# Designing a nanobody against a Pristionchus C-type lectin

Our target is a C-type lectin from Pristionchus, possibly just one domain of it: MRFFIVTSILVGLCGTAPAQPASTCGDFSTYTNPQSGKSTCYLIETSWASWNEAEADCVQRGGHLASIHDDNLNSFLRNAARDAGIYDSFHIGLTDARFGSGFAWSDDSVLNYSNFGPGIPNINYGHCMYLQIQNLPGLSSGLWFNEQCDDYNLPYVCTKN

Our starting nanobody, numbered sequentially along its chain, is: QVQLVESGGGSVQPGGSLRLSCVVSGYIDFFPVRGWFRQVPGKGLEWVSGILRLTQYAYYADSVKGRFTISQDNAKNTVYLQMNSLKPEDTAMYYCAARAMMRDEGGEKDYWGKGTQVTVSS

Predicted complex (target, then binder):
């Protein structure tokens, strides 16, 4: 049974300046990495779903569960989700349930950055990743942990190109 | 009102074991992180171990890795710390802590027990 709470937060404030007037991201909000200038389209969904349900919803919206490729994006999504009222964790697009040879992003982008918690990934916890928003005593922030793909319901973040 | 009550402290010889328990009452849905801290006399508070409520992921300070095991029983709102191979330097007041997220303030808040004394002496 699918429940939508329509609390997708679109940061679509048209500024008074016309330089980047509309998001090139359509319905998604835009983040621009201040170092690389690369833009990422993102959507924060505060409704709870399993990893598999969340990925399917992101695909329906033209994206995937978020792929994360540097510290700046990791920190931005953590903070944006927290500002949207997500206080614990959210699904991200890293999984090994679909490929059989290790963890990979569901959007097929290259796995060239990671922020795993110590000893993660650990397949005894599950095959799907989430980002922990809370600061963990003794650890850095924005760490990734894995859990069951179908048994854990969380909010989620979609990204698209 | 959130309350944390530790038990299981006591005196043991080096190499001995103790199991601490922490019962959390007044539970709210936003306790994503629970853990143990300790205070050695004359020193600051030291983090010992933490556990994520949802996933049972456990992590430890280097000084206790391999000797201590944190666990939880969420049905009983209880966090445990199994302490094995105890050393005199483990002597401390041990505090249970829970980190909650306060919806109205948008911030983290830590709740603390009163502590339970662990003494390891030959």
């Amino acid at each position: 049974m699918r429940f939508f709470i329509v609390t997708s937060i679109l940061v679509g404030l048209c500024g008074t300046a016309p330089a980047q007037p509309a998001s090139t991201c359509g319905d998604f909000s835009t983040y621009t990495n201040p170092q690389s200038g690369k833009s990422t389209c993102y959507l924060i969904e505060t409704s709870w779903a399993s990893w598999n349900e969340a990925e399917a919803d992101c695909v329906q919206r033209g994206g995937h569960l978020a792929s994360i490729h540097d510290d700046n994006l990791n920190s931005f999504l953590r903070n944006a989700a927290r500002d949207a009222g997500i206080y614990d964790s959210f699904h991200i697009g890293l999984t090994d349930a679909r490929f059989g040879s290790g963890f990979a992003w569901s959007d097929d982008s290259v796995l060239n950055y990671s922020n795993f918690g110590p000893g993660i990934p650990n397949i005894n916890y599950g095959h799907c990743m989430y980002l922990q928003i809370q600061n963990l005593p003794g650890l850095s922030s924005g760490l990734w942990f894995n859990e069951q793909c179908d048994d854990y319901n969380l909010p989620y973040v979609c990204t698209k190109n | 009102q959130v309350q944390l009550v530790e038990s299981g402290g006591g005196s043991v010889q080096p190499g001995g074991s103790l199991r601490l328990s922490c019962v959390v009452s007044g539970y709210i849905d936003f306790f994503p992180v629970r853990g143990w801290f300790r205070q050695v006399p004359g020193k600051g508070l030291e983090w010992v171990s933490g556990i994520l409520r949802l996933t049972q992921y456990a992590y430890y300070a280097d000084s206790v890795k391999g000797r201590f095991t944190i666990s939880q029983d969420n049905a009983k709102n209880t966090v445990y710390l199994q302490m094995n191979s105890l050393k005199p330097e483990d002597t401390a007041m041990y505090y249970c802590a829970a980190r909650a997220m306060m919806r109205d303030e948008g911030g983290e808040k830590d709740y603390w027990g009163k502590g339970t004394q662990v003494t390891v002496s030959s």

Every structure and binding effect we discuss comes from computation, not from measurement.

## 1. p.Leu52Ser, p.Leu54Ile, p.Tyr57Phe, p.Gly106Lys

We begin in the nanobody's CDR2. Leu52 rests against the target's Leu136 and Phe145, while Leu54 touches its Asp88 and makes a backbone hydrogen bond to its Tyr152. The nanobody's Tyr57 hydrogen-bonds to the backbone of target Pro118 and lies against Pro118, Ile120, Tyr125 and Phe145. Gly106, in CDR3, has no steady partner.

The modelled interface deteriorates sharply, and the mutant cannot be placed reliably. Losing the leucine's bulk at 52 or the hydroxyl at 57 could matter, but we cannot separate the changes. The starting design remains the parent sequence, our best so far.

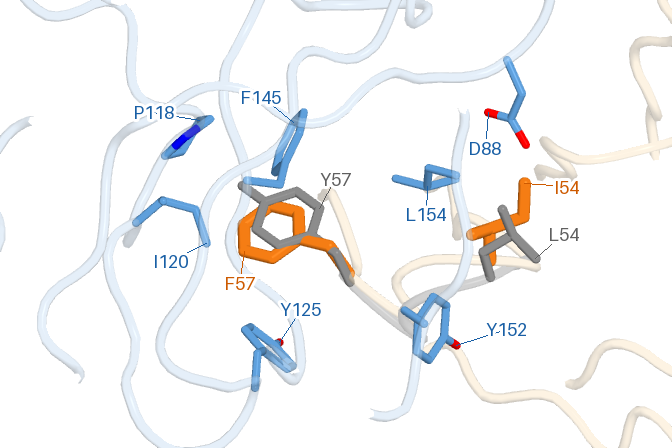
Here p.Tyr57Phe and p.Leu54Ile are overlaid on the parent pose, with old side chains gray, new ones orange, and target residues such as Pro118, Phe145 and Tyr152 blue. Here and below, any dashes link polar atoms that lie close in one sampled model; a bond that most other predictions lack is treated as absent in the text.

## 2. p.Leu52Arg, p.Met101Val, p.Met102Asp, p.Glu108Gln

Leu52, beside the target's Leu136 and Phe145, now changes along with part of CDR3. There, Met101 touches target Arg82, Met102 has no regular contact, and Glu108 hydrogen-bonds to target Asn135.

We see a large deterioration in the modelled interface, with no dependable pose. Arginine may be putting a charge among greasy side chains, though the CDR3 changes could also contribute. We keep the parent sequence.

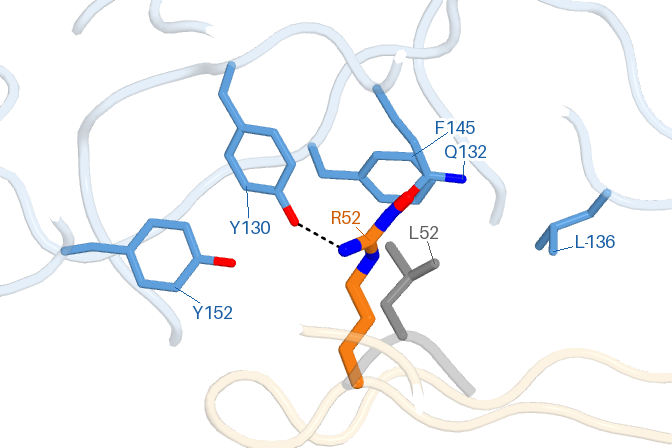
The change p.Leu52Arg appears with target Tyr130, Leu136 and Phe145.

## 3. p.Val33Leu, p.Gln56Phe, p.Tyr57Ile

Val33, in CDR1, leans on the target's Leu136. In CDR2, Gln56 only grazes target Tyr125, while Tyr57 bonds to the Pro118 backbone and covers the neighbouring hydrophobic patch.

The modelled interface deteriorates badly, leaving the binding position uncertain. Isoleucine has neither tyrosine's ring nor its hydroxyl, which is one possible cause. None of these changes is kept.

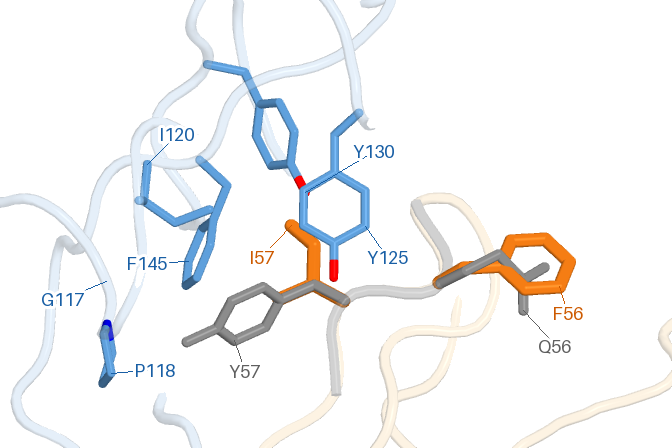
We overlay p.Tyr57Ile and p.Gln56Phe on the parent pose, near target Pro118, Ile120 and Tyr125.

## 4. p.Pro32Tyr, p.Tyr57Asp, p.Tyr59Trp

Pro32 of CDR1 touches the target's Asp88 and Gln134. Tyr57 sits on the patch around target Phe145, and nearby Tyr59 meets target Leu136 and Leu139.

No trustworthy pose emerges, and the modelled interface deteriorates greatly. Aspartate seems poorly suited to a nonpolar patch, and the larger rings at 32 and 59 might crowd their surroundings. The parent sequence stands.

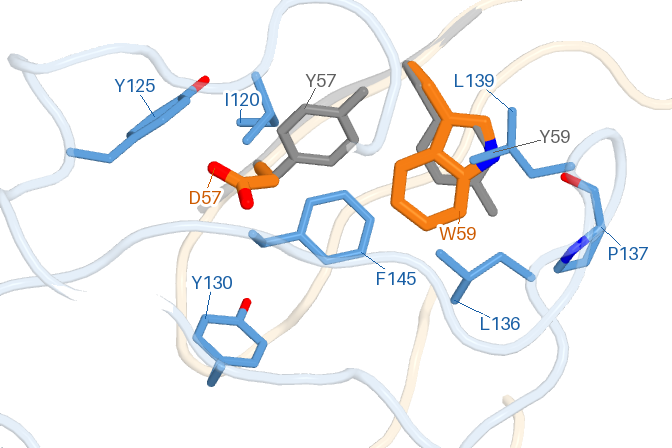
The changes p.Tyr57Asp and p.Tyr59Trp are laid onto the parent pose beside target Tyr125, Leu136, Leu139 and Phe145.

## 5. p.Val33Tyr, p.Thr55Ser, p.Ala58Thr, p.Arg103Pro

Val33 contacts the target's Leu136. Thr55, in CDR2, hydrogen-bonds to target Tyr130 and lies against both it and Glu147. Ala58 just brushes target Tyr125, as CDR3's Arg103 does target Tyr87.

This time the modelled interface improves. Tyr33 reaches the target's Pro137 as well as Leu136, and Pro103 settles against its Tyr87. Ser55 keeps threonine's contacts, and Thr58 stays peripheral. Proline and aromatic rings often stack well, so the new pairings may help, although no change is tested alone. This mutant becomes the parent sequence.

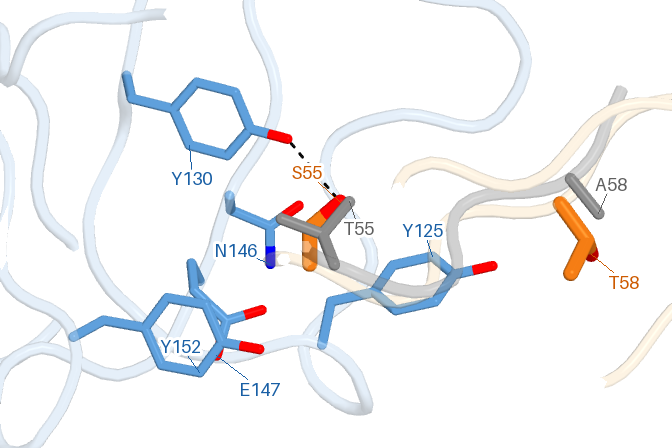
We see p.Thr55Ser and p.Ala58Thr with target Tyr125, Tyr130 and Glu147.

## 6. p.Leu54Ile

In the current parent sequence, Leu54 of CDR2 rests against the target's Tyr152. We exchange it for its isomer.

The modelled interface improves substantially. Ile54 contacts target Tyr130, Tyr152 and Leu154, suggesting that branching closer to the backbone fits this hydrophobic cluster better. Its neighbours adjust too: Ser55 leaves target Tyr130 for Tyr125, bonding to that residue's backbone, Arg99 gains a hydrogen bond to target Gln134, and Leu52 eases away from target Leu136.

The same change appears in mutant 1, where its companions presumably mask any benefit. We carry Ile54 forward.

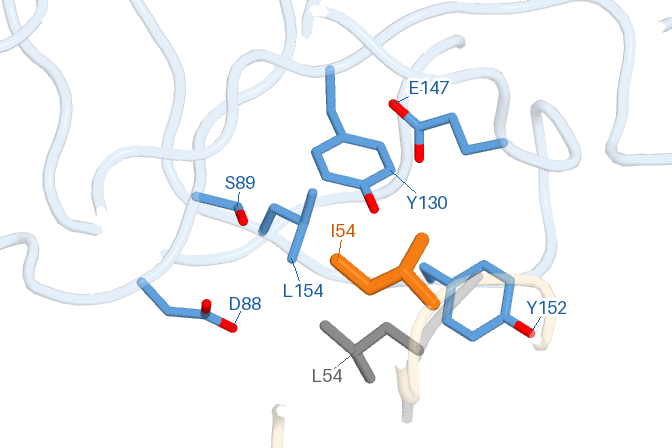
The change p.Leu54Ile is drawn among target Tyr130, Tyr152 and Leu154.

## 7. p.Glu108Thr

Glu108, in CDR3, now hydrogen-bonds to the target's Gln134. Threonine is shorter and uncharged.

With this single change, the modelled interface deteriorates steeply. Thr108 only skims target Tyr87 and Gln134, probably lacking the reach to hold the bond. CDR2 responds as well: Ile54 picks up target Glu147, and Ser55 returns to Tyr130, giving up the target's Tyr125 and Tyr152. Glu108 stays.

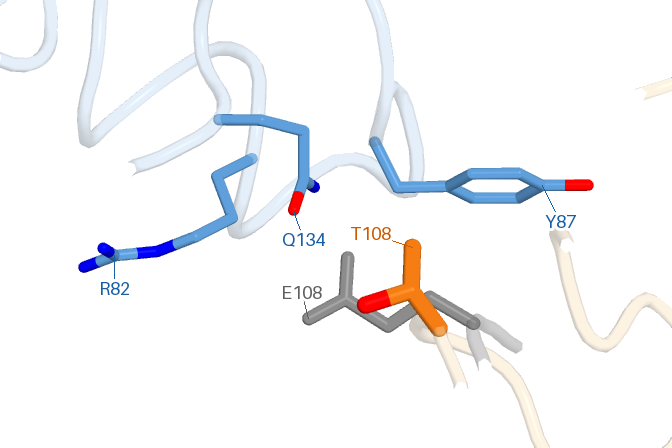
Here p.Glu108Thr appears with target Arg82, Tyr87 and Gln134.

## 8. p.Pro32Arg, p.Tyr33Phe, p.Leu52Ile, p.Tyr57Ser

In CDR1, Pro32 touches the target's Asp88, and Tyr33 covers its Leu136 and Pro137. In CDR2, Leu52 lightly contacts target Tyr130, Leu136 and Leu139, while Tyr57 retains its backbone partner and hydrophobic patch.

The result is a severe deterioration of the modelled interface, with no convincing pose. Serine keeps a hydroxyl at 57 but is probably too short to replace tyrosine; the other changes may add to the loss. We discard this mutant.

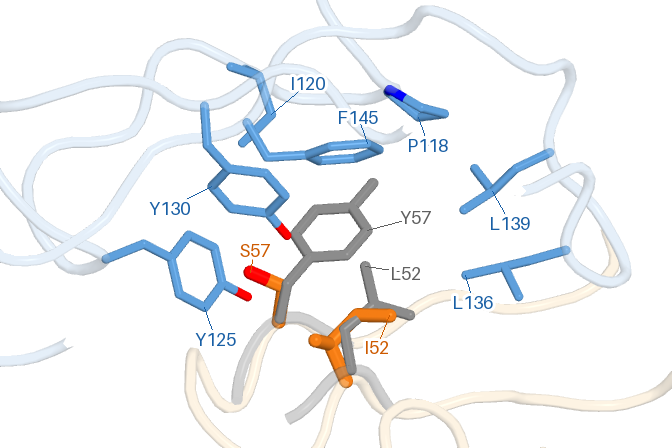
The parent pose carries overlays of p.Tyr57Ser and p.Leu52Ile, near target Pro118, Leu136 and Phe145.

## 9. p.Pro32Val, p.Gln56Gly, p.Met102Asp

Pro32 sits against the target's Asp88, Gln56 grazes its Tyr125 and Tyr152, and Met102 has no steady contact.

The modelled interface holds about level. Val32 adds target Gln134 and Leu136, and Leu52 closes on target Leu139, but Ser55 loses its bond to the target's Tyr125 backbone. Gly56 makes only glancing contact, and Asp102 has no steady partner. Gains and losses may cancel, and the parent sequence is unchanged.

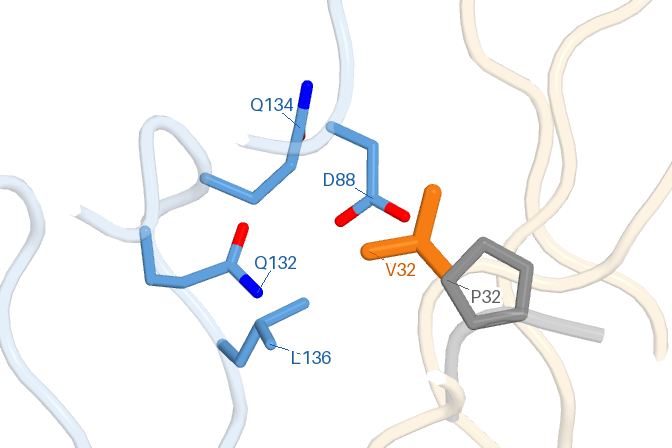
We see p.Pro32Val beside target Asp88, Gln134 and Leu136.

## 10. p.Phe30Trp, p.Ile54Lys, p.Tyr57Ser

Phe30, in CDR1, lies against the target's Trp48. Ile54 occupies the cluster of target Tyr130, Tyr152 and Leu154, and Tyr57 the patch around Phe145.

Here the modelled interface deteriorates drastically, and placement becomes unreliable. A charge at 54 and a missing ring at 57 could each disrupt hydrophobic packing; tryptophan's contribution is unknown. We keep none of them.

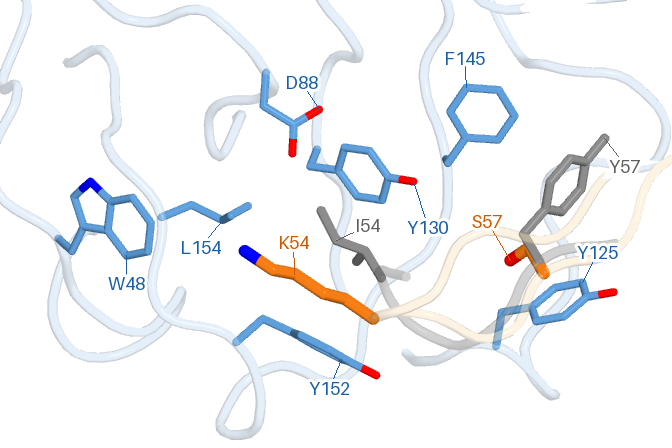
The changes p.Ile54Lys and p.Tyr57Ser are superimposed on the parent pose with target Tyr130, Phe145, Tyr152 and Leu154.

## 11. p.Tyr57Leu

Now Tyr57 changes alone. It hydrogen-bonds to the target's Pro118 backbone and rests on its Ile120, Tyr125 and Phe145.

The modelled interface deteriorates sharply, without a credible pose. Being hydrophobic is apparently not enough here. The site probably needs a flat ring, a hydrogen-bond donor with enough reach, or both, so we retain tyrosine.

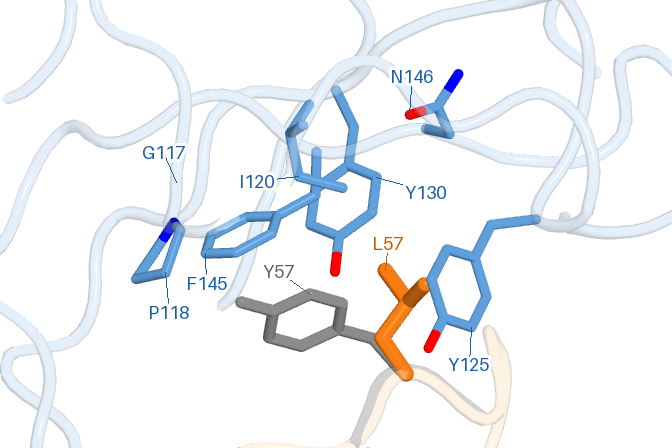
We lay p.Tyr57Leu onto the parent pose among target Pro118, Ile120, Tyr125 and Phe145.

## 12. p.Phe30Tyr, p.Pro32Val, p.Arg53Gly, p.Gln56Phe

Phe30 contacts the target's Trp48, and Pro32 its Asp88. In CDR2, Arg53 brushes target Asp88, Tyr152 and Leu154, while Gln56 brushes Tyr125 and Tyr152.

A large deterioration of the modelled interface follows. Tyr30 and Gly53 find no steady partners, and Val32 and Phe56 make only faint contact. Ile54 loses target Leu154, and Ser55 loses target Tyr125. Glycine might loosen CDR2, but we cannot assign the cause. The parent sequence stays.

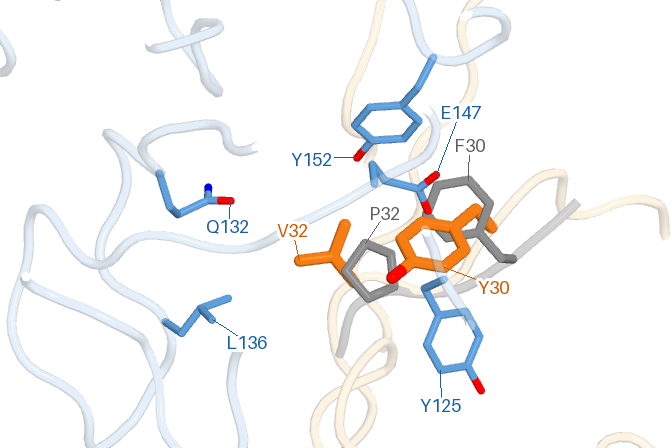
The old binder is laid onto the new pose to show p.Pro32Val and p.Phe30Tyr, with target Gln132, Leu136 and Tyr152.

## 13. p.Phe30Tyr, p.Pro32Val, p.Gly106Val

We again change Phe30, at the target's Trp48, and Pro32, at its Asp88. With them goes CDR3's Gly106, which has no regular contact.

The modelled interface improves. Tyr30 spans target Trp48 and Asp88, Val32 spans Asp88 and Leu136, and Val106 meets Tyr87. Leu52 also gains target Leu139, and Glu108 forms a salt bridge with target Arg82 while lying against Gln134.

Added packing and that charge pair plausibly explain the gain. Mutant 12 shares both CDR1 changes, so their value apparently depends on what accompanies them. We adopt this whole set as the parent sequence.

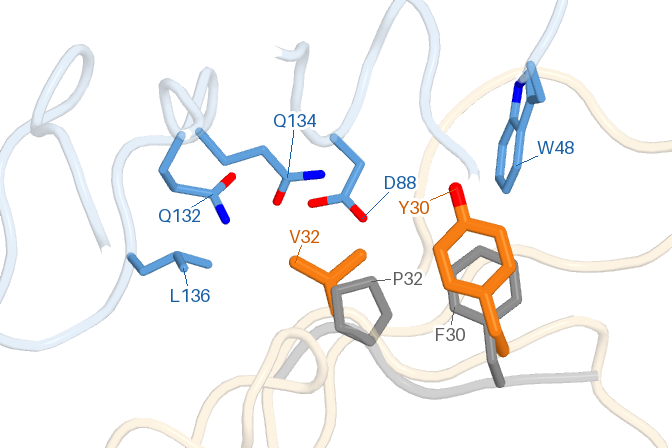
Here p.Pro32Val and p.Phe30Tyr appear with target Trp48, Asp88 and Leu136.

## 14. p.Tyr30Met, p.Ser55Arg, p.Val106Asp

Tyr30 touches the target's Trp48 and Asp88, and Val106 its Tyr87. Ser55 lies against target Tyr125, hydrogen-bonds to the backbones of Tyr125 and Gln148, and bonds through its own backbone to Tyr152.

The modelled interface deteriorates heavily. Arg55 keeps target Tyr125 and gains a salt bridge with Glu147, but drops the Gln148 and Tyr152 bonds. Met30 and Asp106 disengage, and Val32 loses its partners. The new charge pair seemingly cannot repay those losses, so we keep the parent sequence.

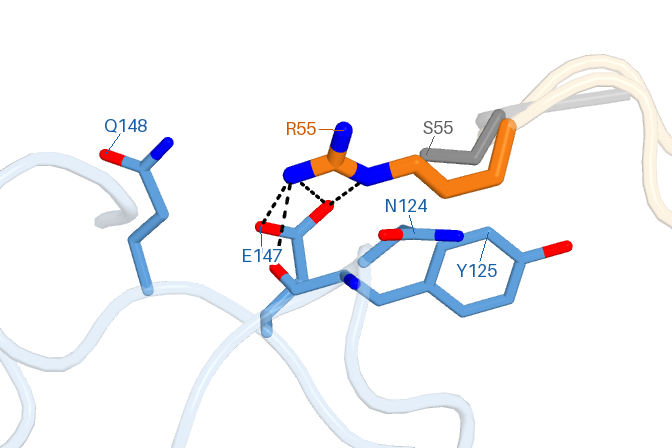
With the old binder laid onto the new pose, p.Ser55Arg appears beside target Tyr125, Glu147 and Gln148.

## 15. p.Val32Leu, p.Arg53Met, p.Ser55Met, p.Glu108Trp

Val32 contacts the target's Asp88 and Leu136, and Ser55 holds its hydrogen-bond network. Arg53 now forms a salt bridge with target Asp88, as Glu108 does with target Arg82.

Once more the modelled interface deteriorates greatly. Leu32 trades target Asp88 for Gln134, Met53 disengages, and Met55 touches target Tyr125 and Phe145 without hydrogen bonds. Trp108 bonds to the target's Tyr87 backbone and touches Asp88 and Gln134, but the salt bridges are gone, as are Tyr30's contacts. Nonpolar bulk seems a poor substitute for these polar links, and we set the mutant aside.

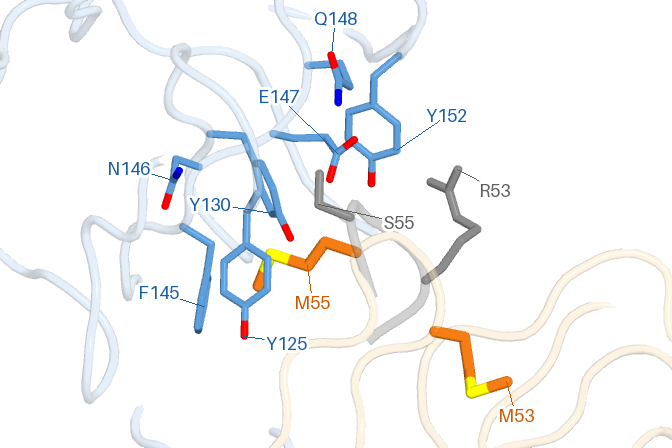
We see p.Ser55Met and p.Arg53Met with target Tyr125, Phe145, Gln148 and Tyr152.

## 16. p.Leu52Val, p.Arg53Met, p.Glu108Trp

Leu52 lies against the target's Leu139 and Phe145. Arg53 and Glu108 pair with its Asp88 and Arg82, respectively.

The mutant finds no reliable pose, and the modelled interface deteriorates severely. Both charge pairs are removed again, and the shorter valine may leave a gap besides. The parent sequence remains.

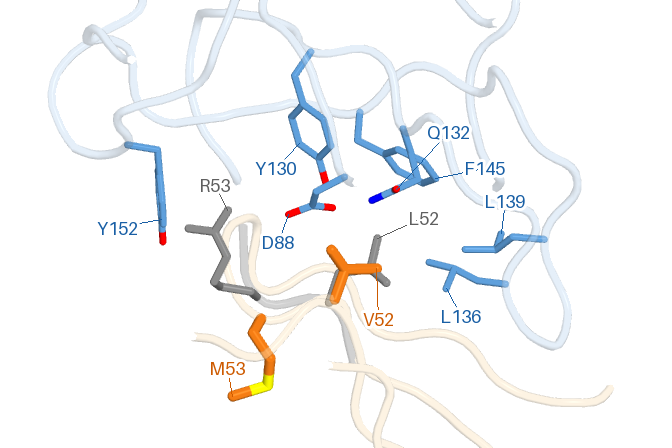
The changes p.Leu52Val and p.Arg53Met are overlaid on the parent pose near target Asp88, Leu139 and Phe145.

## 17. p.Tyr57Trp, p.Arg99Pro, p.Val106Asn, p.Gly107Leu

Tyr57 holds the target's Pro118 backbone and the adjoining patch. In CDR3, Arg99 hydrogen-bonds to target Gln134 and the Asn135 backbone while touching Leu136. Val106 rests on target Tyr87, which Gly107 just grazes.

The modelled interface deteriorates by a wide margin, and the pose shifts. Trp57 preserves the Pro118 bond and much of the packing, and Leu107 takes over target Tyr87 from Asn106. Pro99, however, only touches target Gln134, losing arginine's hydrogen bonds. That loss or tryptophan's bulk could drive the shift. These changes are dropped.

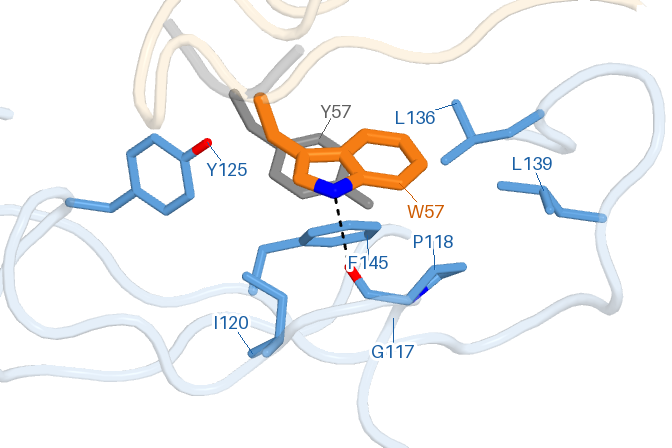
The change p.Tyr57Trp is shown with target Pro118, Tyr125, Leu139 and Phe145.

## What this lectin asks of a binder

Our best design is mutant 13: QVQLVESGGGSVQPGGSLRLSCVVSGYIDYFVYRGWFRQVPGKGLEWVSGILRISQYTYYADSVKGRFTISQDNAKNTVYLQMNSLKPEDTAMYYCAARAMMPDEVGEKDYWGKGTQVTVSS

It carries p.Phe30Tyr, p.Pro32Val, p.Val33Tyr, p.Leu54Ile, p.Thr55Ser, p.Ala58Thr, p.Arg103Pro and p.Gly106Val. Its modelled interface is confidently placed and greatly improved over the start.

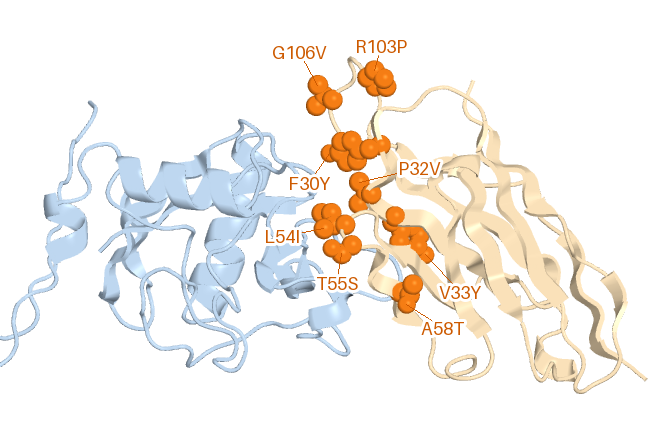
The whole final complex has the target in pale blue, the binder in pale orange, and side chains that differ from the start as orange spheres.

The predictions favor a hydrophobic centre in CDR2: Ile54 against the target's Tyr130, Tyr152 and Leu154, and Tyr57 over its Ile120, Tyr125 and Phe145, bonded to the Pro118 backbone. Around that centre, they favor polar residues with specific partners: a small Ser55 near target backbone, Arg53 opposite target Asp88, Arg99 at target Gln134 and Asn135, and a long, acidic Glu108 reaching target Arg82 and Gln134.

Aromatic and aliphatic side chains complete the modelled surface. The binder's Val32, Tyr33, Phe37, Trp47, Leu52 and Tyr59 line the target loop from Leu136 to Leu139, while Tyr30 meets target Trp48, and Met101 and Val106 meet target Tyr87.

Only positions 54, 57 and 108 are tested singly, so the other preferences are more tentative. With that caution, the predictions favor keeping the tyrosine at 57 and the glutamate at 108, and avoiding charges at 52 and 54, bulk at 55, and the exchange of salt bridges for nonpolar contact.